Interviewer: Two adjacent phenylalanines stand in a loop on this target, a 2Fe-2S ferredoxin-type domain-containing protein from Pseudobdellovibrionaceae. Proteins of this family typically carry electrons using an iron-sulfur cluster. The binder is a nanobody, and numbering simply runs along each chain.

Target sequence: MVSSKRLQIKGFFSALEITAGDNLLDTLNANNVGIYQSCGANGSCTTCRVFILKGLENCSPRTEIEAERADERGFEDNERLACQTQVFGDIEIEIVNLEIE

Starting nanobody: QVQLVESGGGLVQPGGSLRLSCAASRSLSSSDEVGWYRQAPGKERESVASHLSDGTTEYADSVKGRFTISRDNAKNTVYLQMNSLKPEDTAVYYCTTGSLRRLRLSWGQGTQVTVSS

Backbone model:
């Protein structure tokens, strides 16, 4: 049986299923999470930015494009572009554009 | 924007019951998740009970078998039935709703539950 991994989003009760090696943004979009705005999945925008709260060791290293953007913008170590991140284990993320009312 | 108002808290003896209500200012979508958190003094806020978008209910281990979440769509109201109450259930209880599609969370102001002899 192929084991799926948990993707927990801070503030929400439900967790999403992610298969090891899957792209984080693709998984969020496939589950109709409203993170994606105008990012072409090429690392050119920051609308897919997330913080990895748990499981950063389960994320792929930054791509060259992401590392360049991270340097330009001063990203924290756990601040990733979802479009440039593959996930290999359980993680918990915080989505930057979350509205709390 | 939805506003959430909790009610039904109060002082109750151990072994007693309370029913918390959470009235929403507008109709809640069946695809929205709803739930209850609690925060005791000096402790972090913790999830108590949730009703997920797929209809599944989940409970913290400490309340399983004693608490039941339900919703009444006609009244736009979420309930938490709390039975066999214990002093460790003392906390402020918050109702929440969330939409992953809209990346939106709503919280009530909370209702105090105190379980004491």
């Amino acid at each position: 049986m192929v084991s799926s991994k948990r993707l927990q989003i801070k503030g929400f009760f439900s967790a999403l299923e992610i298969t090891a090696g899957d792209n984080l943004l693709d998984t969020l979009n496939a589950n109709n999470v409203g993170i994606y705005q105008s990012c072409g999945a090429n690392g050119s925008c920051t609308t897919c930015r997330v913080f990895i709260l748990k499981g950063l060791e389960n994320c792929s290293p930054r791509t060259e494009i992401e590392a360049e953007r991270a340097d330009e913008r001063g990203f924290e170590d756990n601040e990733r572009l979802a479009c440039q991140t593959q996930v290999f284990g359980d993680i918990e993320i915080e989505i930057v554009n979350l509205e709390i009312e | 924007q939805v506003q959430l108002v909790e009610s039904g808290g109060g002082l109750v003896q151990p072994g007693g019951s309370l029913r918390l209500s959470c009235a929403a200012s507008r109709s809640l979508s069946s695809s929205d998740e709803v739930g209850w958190y609690r925060q005791a003094p000096g402790k972090e806020r913790e999830s108590v009970a949730s009703h997920l978008s797929d209809g599944t209910t989940e409970y913290a281990d400490s309340v399983k078998g004693r608490f039941t979440i339900s919703r009444d769509n006609a009244k736009n109201t979420v309930y938490l039935q709390m039975n066999s109450l214990k002093p460790e259930d003392t906390a402020v209880y918050y109702c929440t709703t969330g939409s992953l599609r809209r990346l939106r969370l709503s919280w009530g102001q909370g209702t105090q539950v105190t379980v004491s002899s």

How does the starting design meet that phenylalanine pair, and where does the evidence come from?

Designer: Structures and outcomes alike are computed, not measured: each outcome reflects how favorably a structure prediction model judges that variant's interface. In the starting model, target Phe13 meets the binder's Glu33 in CDR1, Ser50 and Leu52 in CDR2, and framework residues Tyr37 and Ser47. Target Phe12 meets Glu33 too, along with Leu100 and Leu105 of CDR3. Further along CDR3, Leu103 sits among target Val33, Gly34, Ile35, Ile95 and Leu98, while Arg104 forms salt bridges with target Glu99 and Glu101.

Interviewer: The first step is E33Y + S50P + R104I, touching CDR1, CDR2 and CDR3 together. What happens?

Designer: A large predicted loss, so the starting sequence remains the working design. The old Glu33 side chain hydrogen-bonds to the backbone of target Phe13 and Ser14, Ser50 rests against Phe13, and Arg104 pairs with the two glutamates. The model can't settle on a reliable placement for the variant, so there are no new contacts to read. Isoleucine has no charge to offer target Glu99 and Glu101, which probably hurts, but three substitutions share this result.

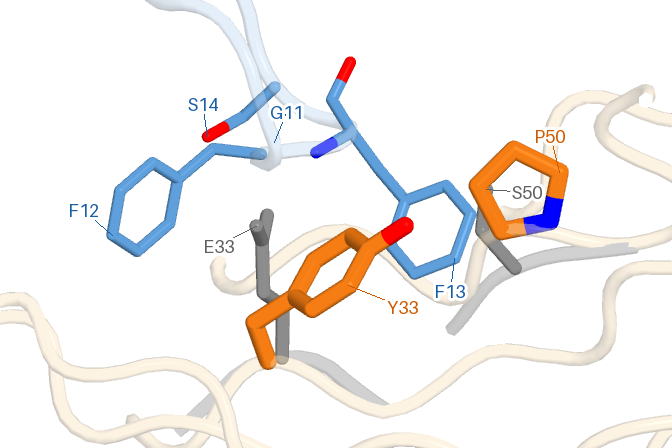
E33Y and S50P near target Gly11, Phe12, Phe13 and Ser14, with the old side chains gray, the new ones orange and the target's residues blue. Throughout, dashed lines are the polar contacts of just the one model drawn; some don't hold up in repeat predictions, and the text doesn't count them.

Interviewer: Next is T96V, at the start of CDR3. Threonine and valine are similar in size. Does it matter?

Designer: It brings a large predicted loss and is dropped. Thr96 only grazes target Phe13, and with valine the predicted placement becomes unreliable. That slight contact doesn't explain so big an effect. Valine does lack threonine's hydroxyl, but nothing in the contacts shows what that hydroxyl was doing.

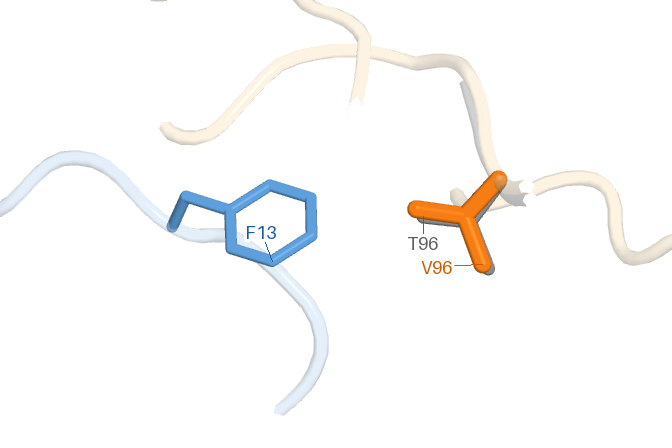
T96V beside target Phe13.

Interviewer: Then L103I, in the middle of CDR3, swaps one greasy residue for its isomer.

Designer: Again the predicted loss is large, and Leu103 stays. It packs against target Val33, Gly34, Ile35, Ile95 and Leu98, and its backbone pairs with that of Glu99. Isoleucine is just as greasy and the same size, so the likely difference is shape: its branch sits closer to the backbone, which may not suit this pocket. No dependable pose exists to confirm that.

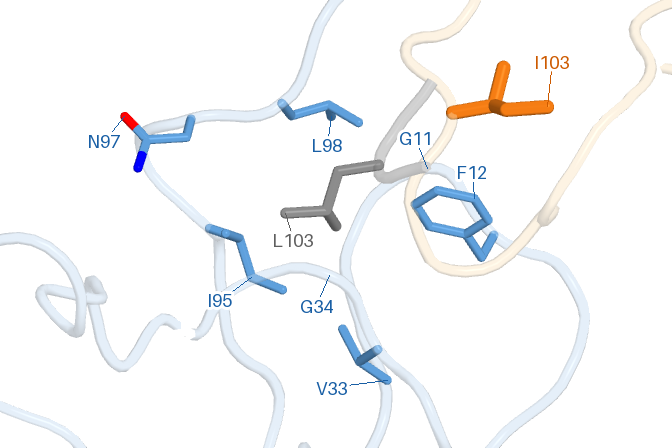
L103I among target Gly11, Phe12, Val33, Gly34, Ile95, Asn97 and Leu98.

Interviewer: S50V comes next, in CDR2, putting a greasier side chain against target Phe13. How does it fare?

Designer: Poorly: a large predicted loss, with Ser50 retained. Serine already packs on Phe13, and a greasy replacement might look natural there. Yet the model finds no trustworthy arrangement for valine. One inference is that the space beside Phe13 is too tight for the extra bulk.

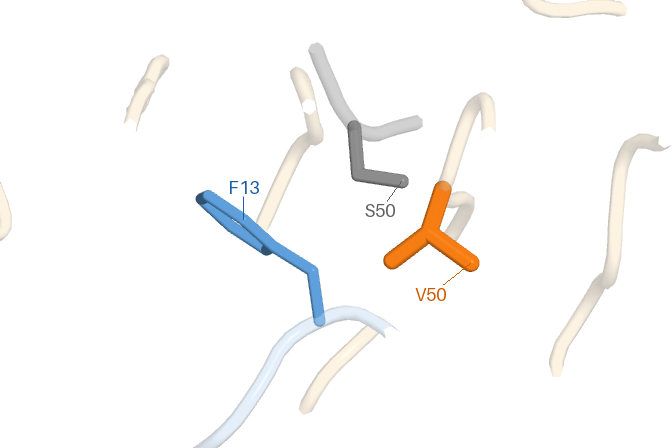
S50V beside target Phe13.

Interviewer: And S50M, at the same position, with a longer and more flexible side chain?

Designer: Methionine also gives a large predicted loss, so the working design is still the starting sequence. The serine contact with target Phe13 is again replaced by an uncertain placement. Methionine is bulkier than serine as well, so the crowding idea still fits.

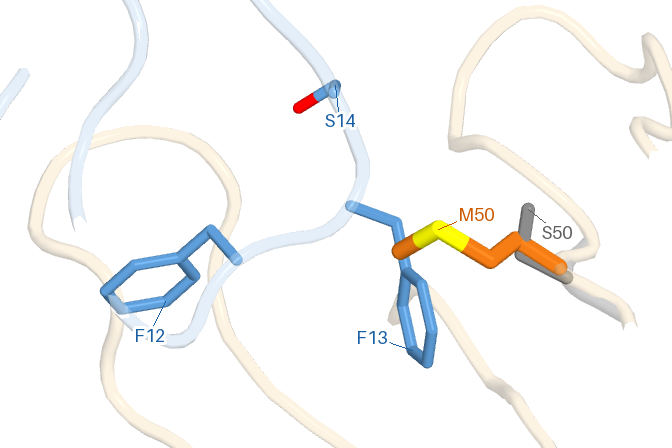
S50M near target Phe12, Phe13 and Ser14.

Interviewer: Now a triple substitution, S53I + L100F + R104S: one change in CDR2 and two in CDR3. What does the model say?

Designer: A predicted gain, and all three are carried forward. Residue 53 had no steady target contact; as isoleucine it packs on target Ser14, and its backbone hydrogen-bonds there. Phe100 keeps Leu100's contacts with target Ile9, Phe12 and Val33 and its backbone pairing with Gly34, while adding Ser14 and Leu16. Against that, Ser104 keeps only packing on Glu99, without the salt bridges, and contacts made by Ser47 and Trp107 drop away. The larger aromatic ring may fill the greasy pocket better, but the gain belongs to the set.

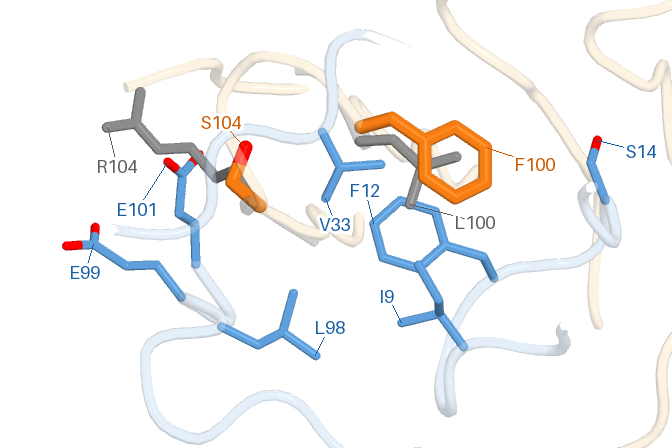
L100F and R104S near target Ile9, Phe12, Ser14, Val33, Leu98, Glu99 and Glu101.

Interviewer: With those three in place, L105T shortens a greasy CDR3 residue and makes it polar. Is anything lost?

Designer: Nothing noticeable: the prediction is about level, and Leu105 is kept. Leucine packs on target Gly11, Phe12 and Leu98, whereas threonine touches only Phe12. Both keep backbone pairing with Glu99 and Glu101. That shared pairing may be why the smaller side chain is tolerated.

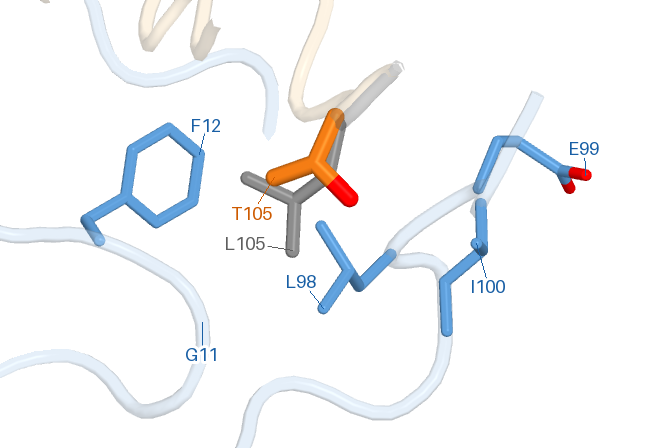
L105T near target Gly11, Phe12, Leu98, Glu99 and Ile100.

Interviewer: Back in CDR1, E33M replaces the acidic residue with a greasy one, next to two phenylalanines. Does that pay?

Designer: No, the model predicts a large loss, and the glutamate stays. Glu33 does two jobs, packing on target Phe12 and Phe13 and hydrogen-bonding to Ser14 and to the backbone of both Phe13 and Ser14. Methionine could do the first but has no group suited to the second. Losing those bonds is the probable cause, though the variant has no dependable pose to check.

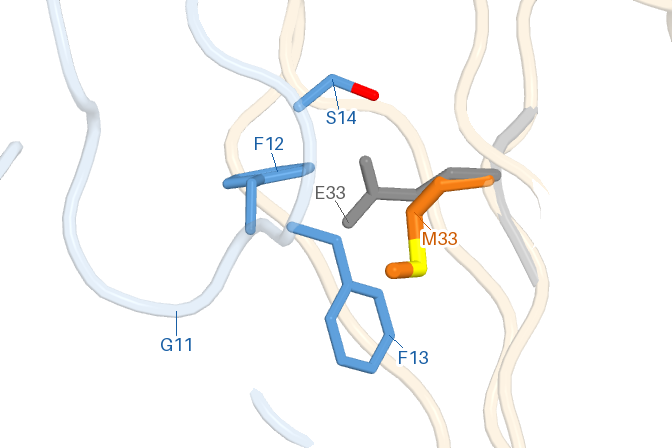
E33M near target Gly11, Phe12, Phe13 and Ser14.

Interviewer: S50G returns to the CDR2 position under target Phe13, this time by removing the side chain. What changes?

Designer: Very little; the variant is predicted to be on a par with the working design, which keeps Ser50. Glycine only skims Phe13, but the binder's Ser47 now packs on that ring, which may make up the difference. Set beside valine and methionine, this fits the idea that position 50 accepts small residues and resists large ones, although those two were tried in the starting sequence.

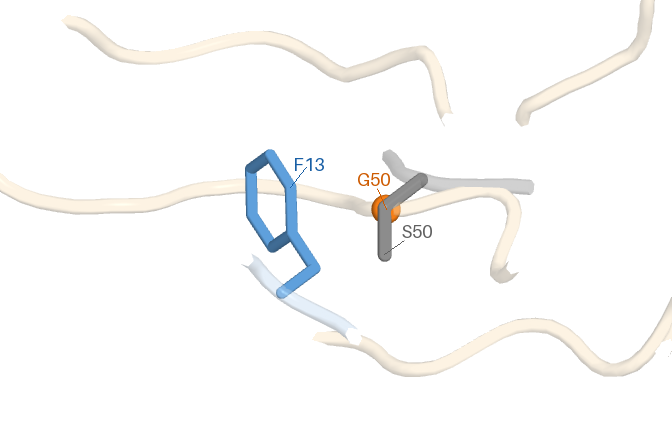
S50G beside target Phe13.

Interviewer: L52F, also in CDR2, offers an aromatic ring to target Phe13. Does it help?

Designer: It is costly: a large predicted loss, and Leu52 remains. Leucine packs on target Phe13 and Ser14. Phenylalanine is just as greasy but bigger, and no reliable placement emerges. Too little room is a reasonable guess, and aromatic character alone evidently doesn't rescue it.

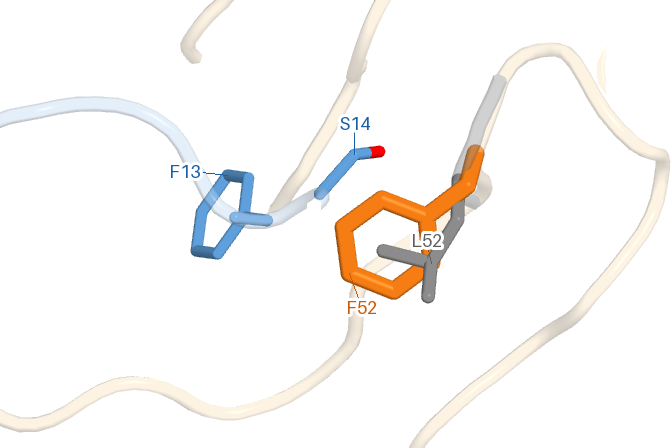
L52F near target Phe13 and Ser14.

Interviewer: F100R takes the CDR3 phenylalanine and puts a long, charged side chain in its place. How is that received?

Designer: With a large predicted loss, so Phe100 stays. Its ring packs on target Ile9, Phe12, Ser14, Leu16 and Val33, a mostly greasy set. Arginine would bring a positive charge into those surroundings with no acidic partner among them, which plausibly explains the result. Its own contacts can't be read with confidence.

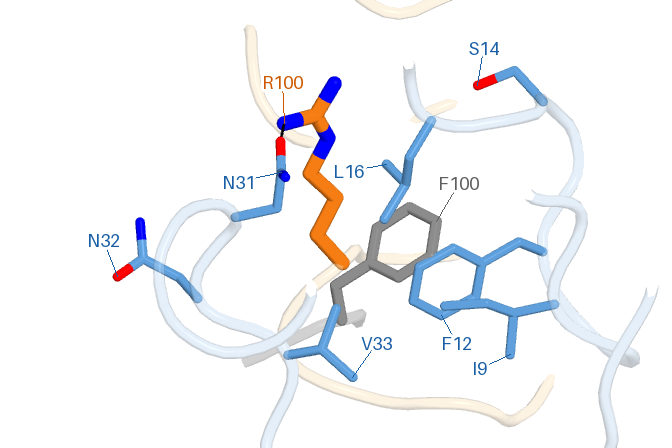
F100R near target Ile9, Phe12, Ser14, Leu16, Asn31, Asn32 and Val33.

Interviewer: Position 103 comes up again with L103F, a larger greasy residue this time.

Designer: This is another large predicted loss, and the leucine is kept. In the working design Leu103 packs on target Phe12, Gly34, Ile95 and Leu98, with its backbone paired to Glu99. Phenylalanine leaves the model without a firm pose. Isoleucine failed here at equal size and phenylalanine at greater size, so the pocket seems to demand leucine's particular shape, not just greasiness.

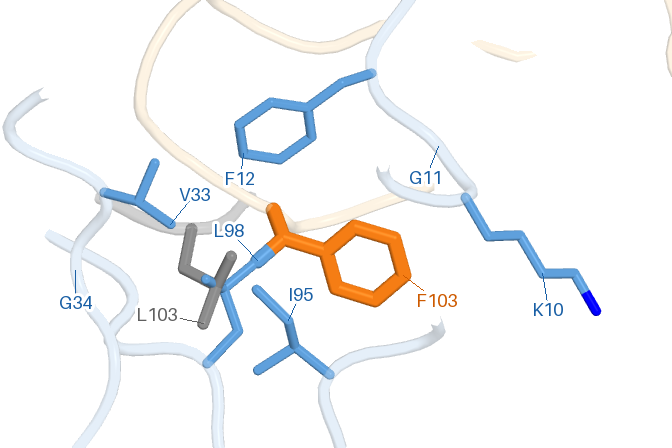
L103F near target Lys10, Gly11, Phe12, Val33, Gly34, Ile95 and Leu98.

Interviewer: R101K keeps the positive charge in CDR3 but changes the side chain. Does the model notice?

Designer: Hardly: the two are rated about equal, and Arg101 is retained. Arginine's listed contact is backbone to backbone, with target Asn32. Lysine merely brushes Asn32 and Gly34, yet the rating holds. The side chain at 101 therefore looks unimportant in this comparison, at least between two positively charged residues.

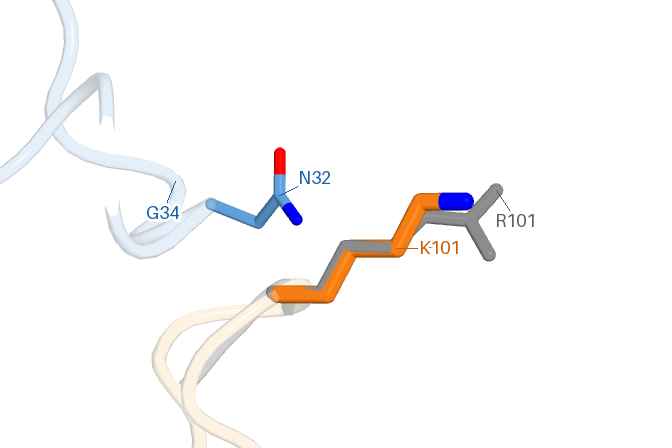
R101K near target Asn32 and Gly34.

Interviewer: Then come three CDR3 substitutions at once, S99N + F100I + S104R. What do they do together?

Designer: Together they produce a large predicted loss, and none is carried forward. Ser99 grazes target Phe12, Phe100 fills the greasy pocket, and Ser104 packs on Glu99. Isoleucine is smaller than phenylalanine and not aromatic, so poorer filling at 100 may contribute. With no clear pose and three changes, the blame can't be assigned.

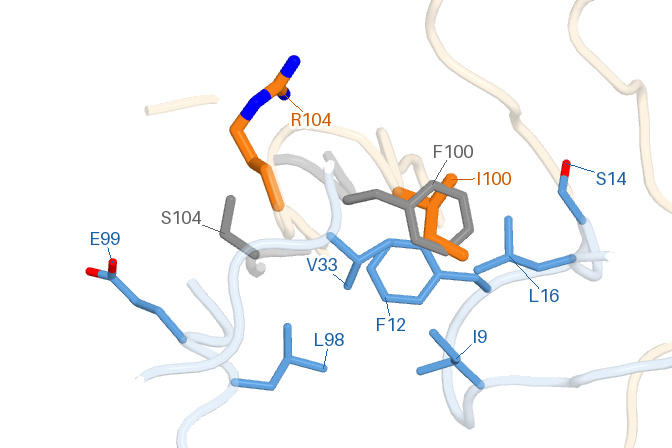
F100I and S104R near target Ile9, Phe12, Ser14, Leu16, Val33, Leu98 and Glu99.

Interviewer: S104R is now tried by itself, putting the starting sequence's arginine back beside Phe100 and Ile53. Where does that lead?

Designer: To a predicted gain, and Arg104 joins the working design. Ser104 only packs on target Glu99; arginine packs on both Glu99 and Glu101 and forms salt bridges with them. Opposite charges are the natural explanation. Leu105 also gains contact with target Ile100, and Trp107 regains its backbone bond with Glu101. As a lone substitution, this one earns its credit. It also suggests that the loss of the previous triple came from Asn99, Ile100 or the two combined.

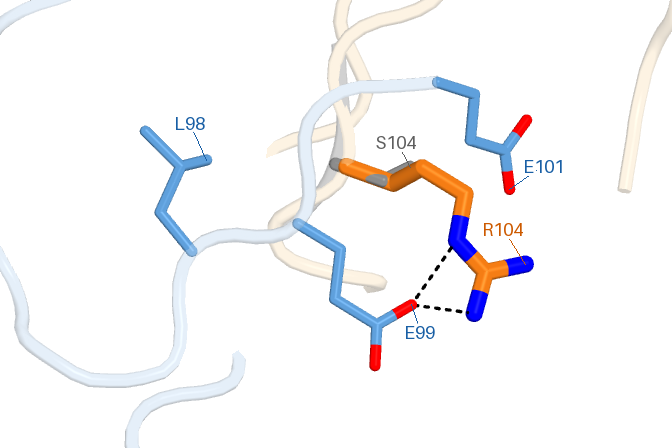
S104R near target Leu98, Glu99 and Glu101.

Interviewer: Another CDR3 triple follows: G98P + L105M + S106R. What is the verdict?

Designer: A large predicted loss; the working design is unchanged. Gly98 grazes target Phe12, Leu105 packs on Gly11, Phe12, Leu98 and Ile100, and Ser106 hydrogen-bonds to Glu101. The variant has no reliable pose. Proline is rigid where glycine is flexible, which could disturb the loop, but the three effects can't be separated.

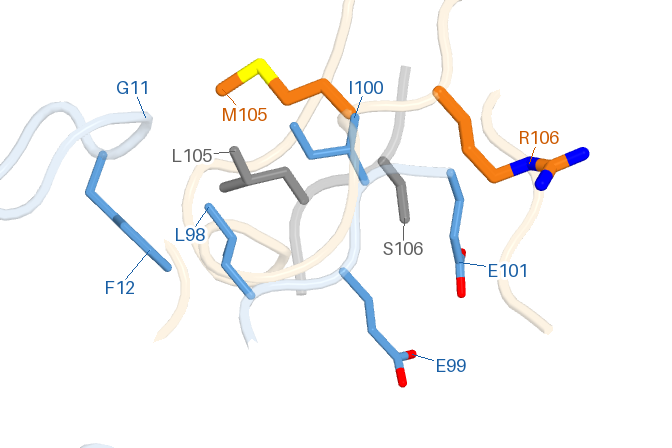
L105M and S106R near target Gly11, Phe12, Leu98, Glu99, Ile100 and Glu101.

Interviewer: G98V then tests position 98 on its own, with a greasy side chain close to both phenylalanines.

Designer: The predicted loss is large once more, and glycine stays. Here the new contacts are visible: Val98 does pack on target Phe12 and Phe13. But Glu33 loses its packing on Phe12, and Ile53 loses both its packing and its backbone hydrogen bond at Ser14. The added bulk probably displaces neighbors that were doing more useful work.

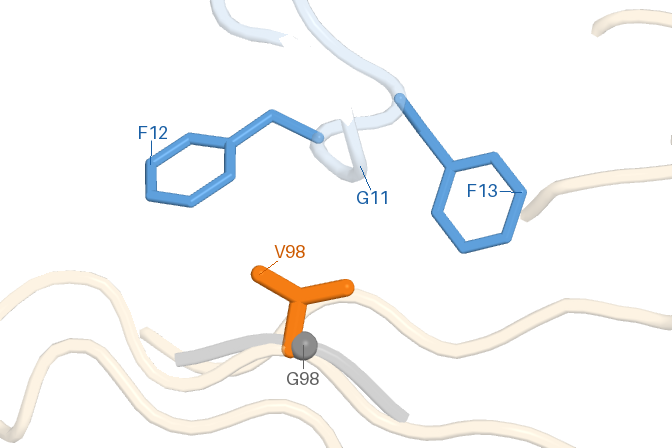
G98V near target Gly11, Phe12 and Phe13.

Interviewer: And S99E + F100A + R101G, three neighbors in CDR3?

Designer: They bring a large predicted loss, and all three are rejected. Phe100 gives up its ring for alanine's small methyl group, leaving little to fill the pocket around target Ile9, Phe12, Leu16 and Val33. That is a likely contributor. Glu99 and Gly101 change at the same time, however, and the pose is too uncertain to divide the effect.

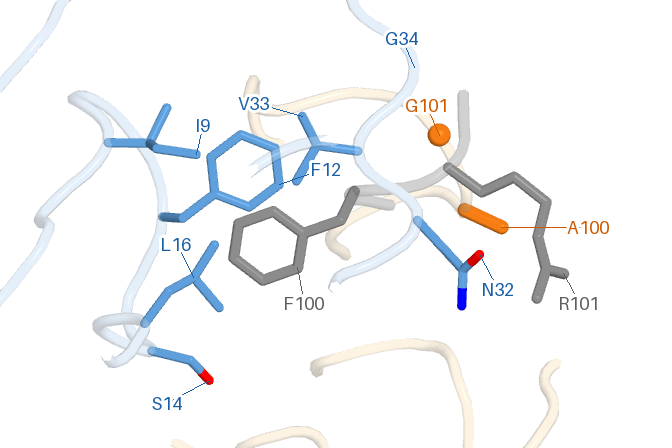
F100A and R101G near target Ile9, Phe12, Ser14, Leu16, Asn32, Val33 and Gly34.

Interviewer: That completes the steps. Which sequence comes out best, and how does it differ from the start?

Designer: The best is the working design as it stood after S104R. With Arg104 restored, it differs from the start only by S53I + L100F, and overall it shows a large predicted gain. That gain belongs to the pair, since neither was tried alone.

Final design: QVQLVESGGGLVQPGGSLRLSCAASRSLSSSDEVGWYRQAPGKERESVASHLIDGTTEYADSVKGRFTISRDNAKNTVYLQMNSLKPEDTAVYYCTTGSFRRLRLSWGQGTQVTVSS

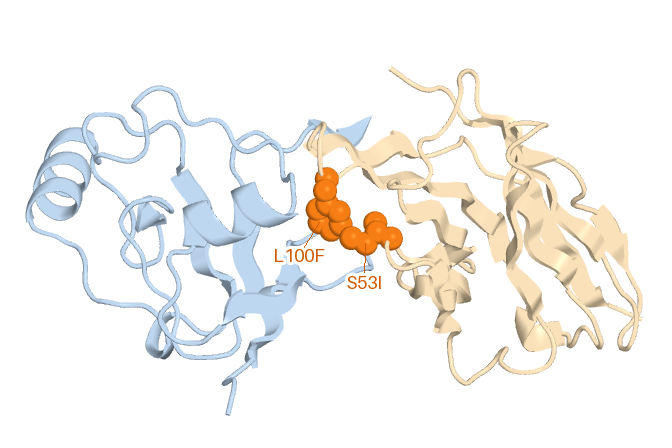
The whole final complex, with the target pale blue, the binder pale orange, and the side chains that differ from the start as orange spheres.

Interviewer: What, then, does this target want from a binder?

Designer: The predictions favor a greasy CDR3 core flanked by well-placed charges. At 100, a large aromatic ring suits the pocket of target Ile9, Phe12, Leu16 and Val33. Arginine alone fails there; isoleucine and alanine appear only in losing groups. At 103, leucine is favored over both isoleucine and phenylalanine. At 104, arginine answers target Glu99 and Glu101, and its advantage over serine is isolated.

Around target Phe13 and Ser14, the predictions favor a glutamate at 33 that can both pack and hydrogen-bond, a small residue at 50, and leucine rather than phenylalanine at 52. Isoleucine at 53 adds contact with Ser14, though its separate value is unknown. Glycine at 98 is preferred to valine, and threonine at 96 to valine, the latter for reasons the contacts don't reveal.

Some positions are forgiving. Threonine at 105 and lysine at 101 change little, perhaps because backbone pairing matters more at 105 and the side chain matters little at 101. That tolerance may not extend to every residue, as methionine at 105 and glycine at 101 sit in losing groups.

So the things to avoid are extra bulk beside Phe13, a charge in the greasy pocket, and the loss of a partner for the target's glutamates. More contact isn't automatically better, as valine at 98 shows. Whether the final design really binds remains unknown until someone measures it.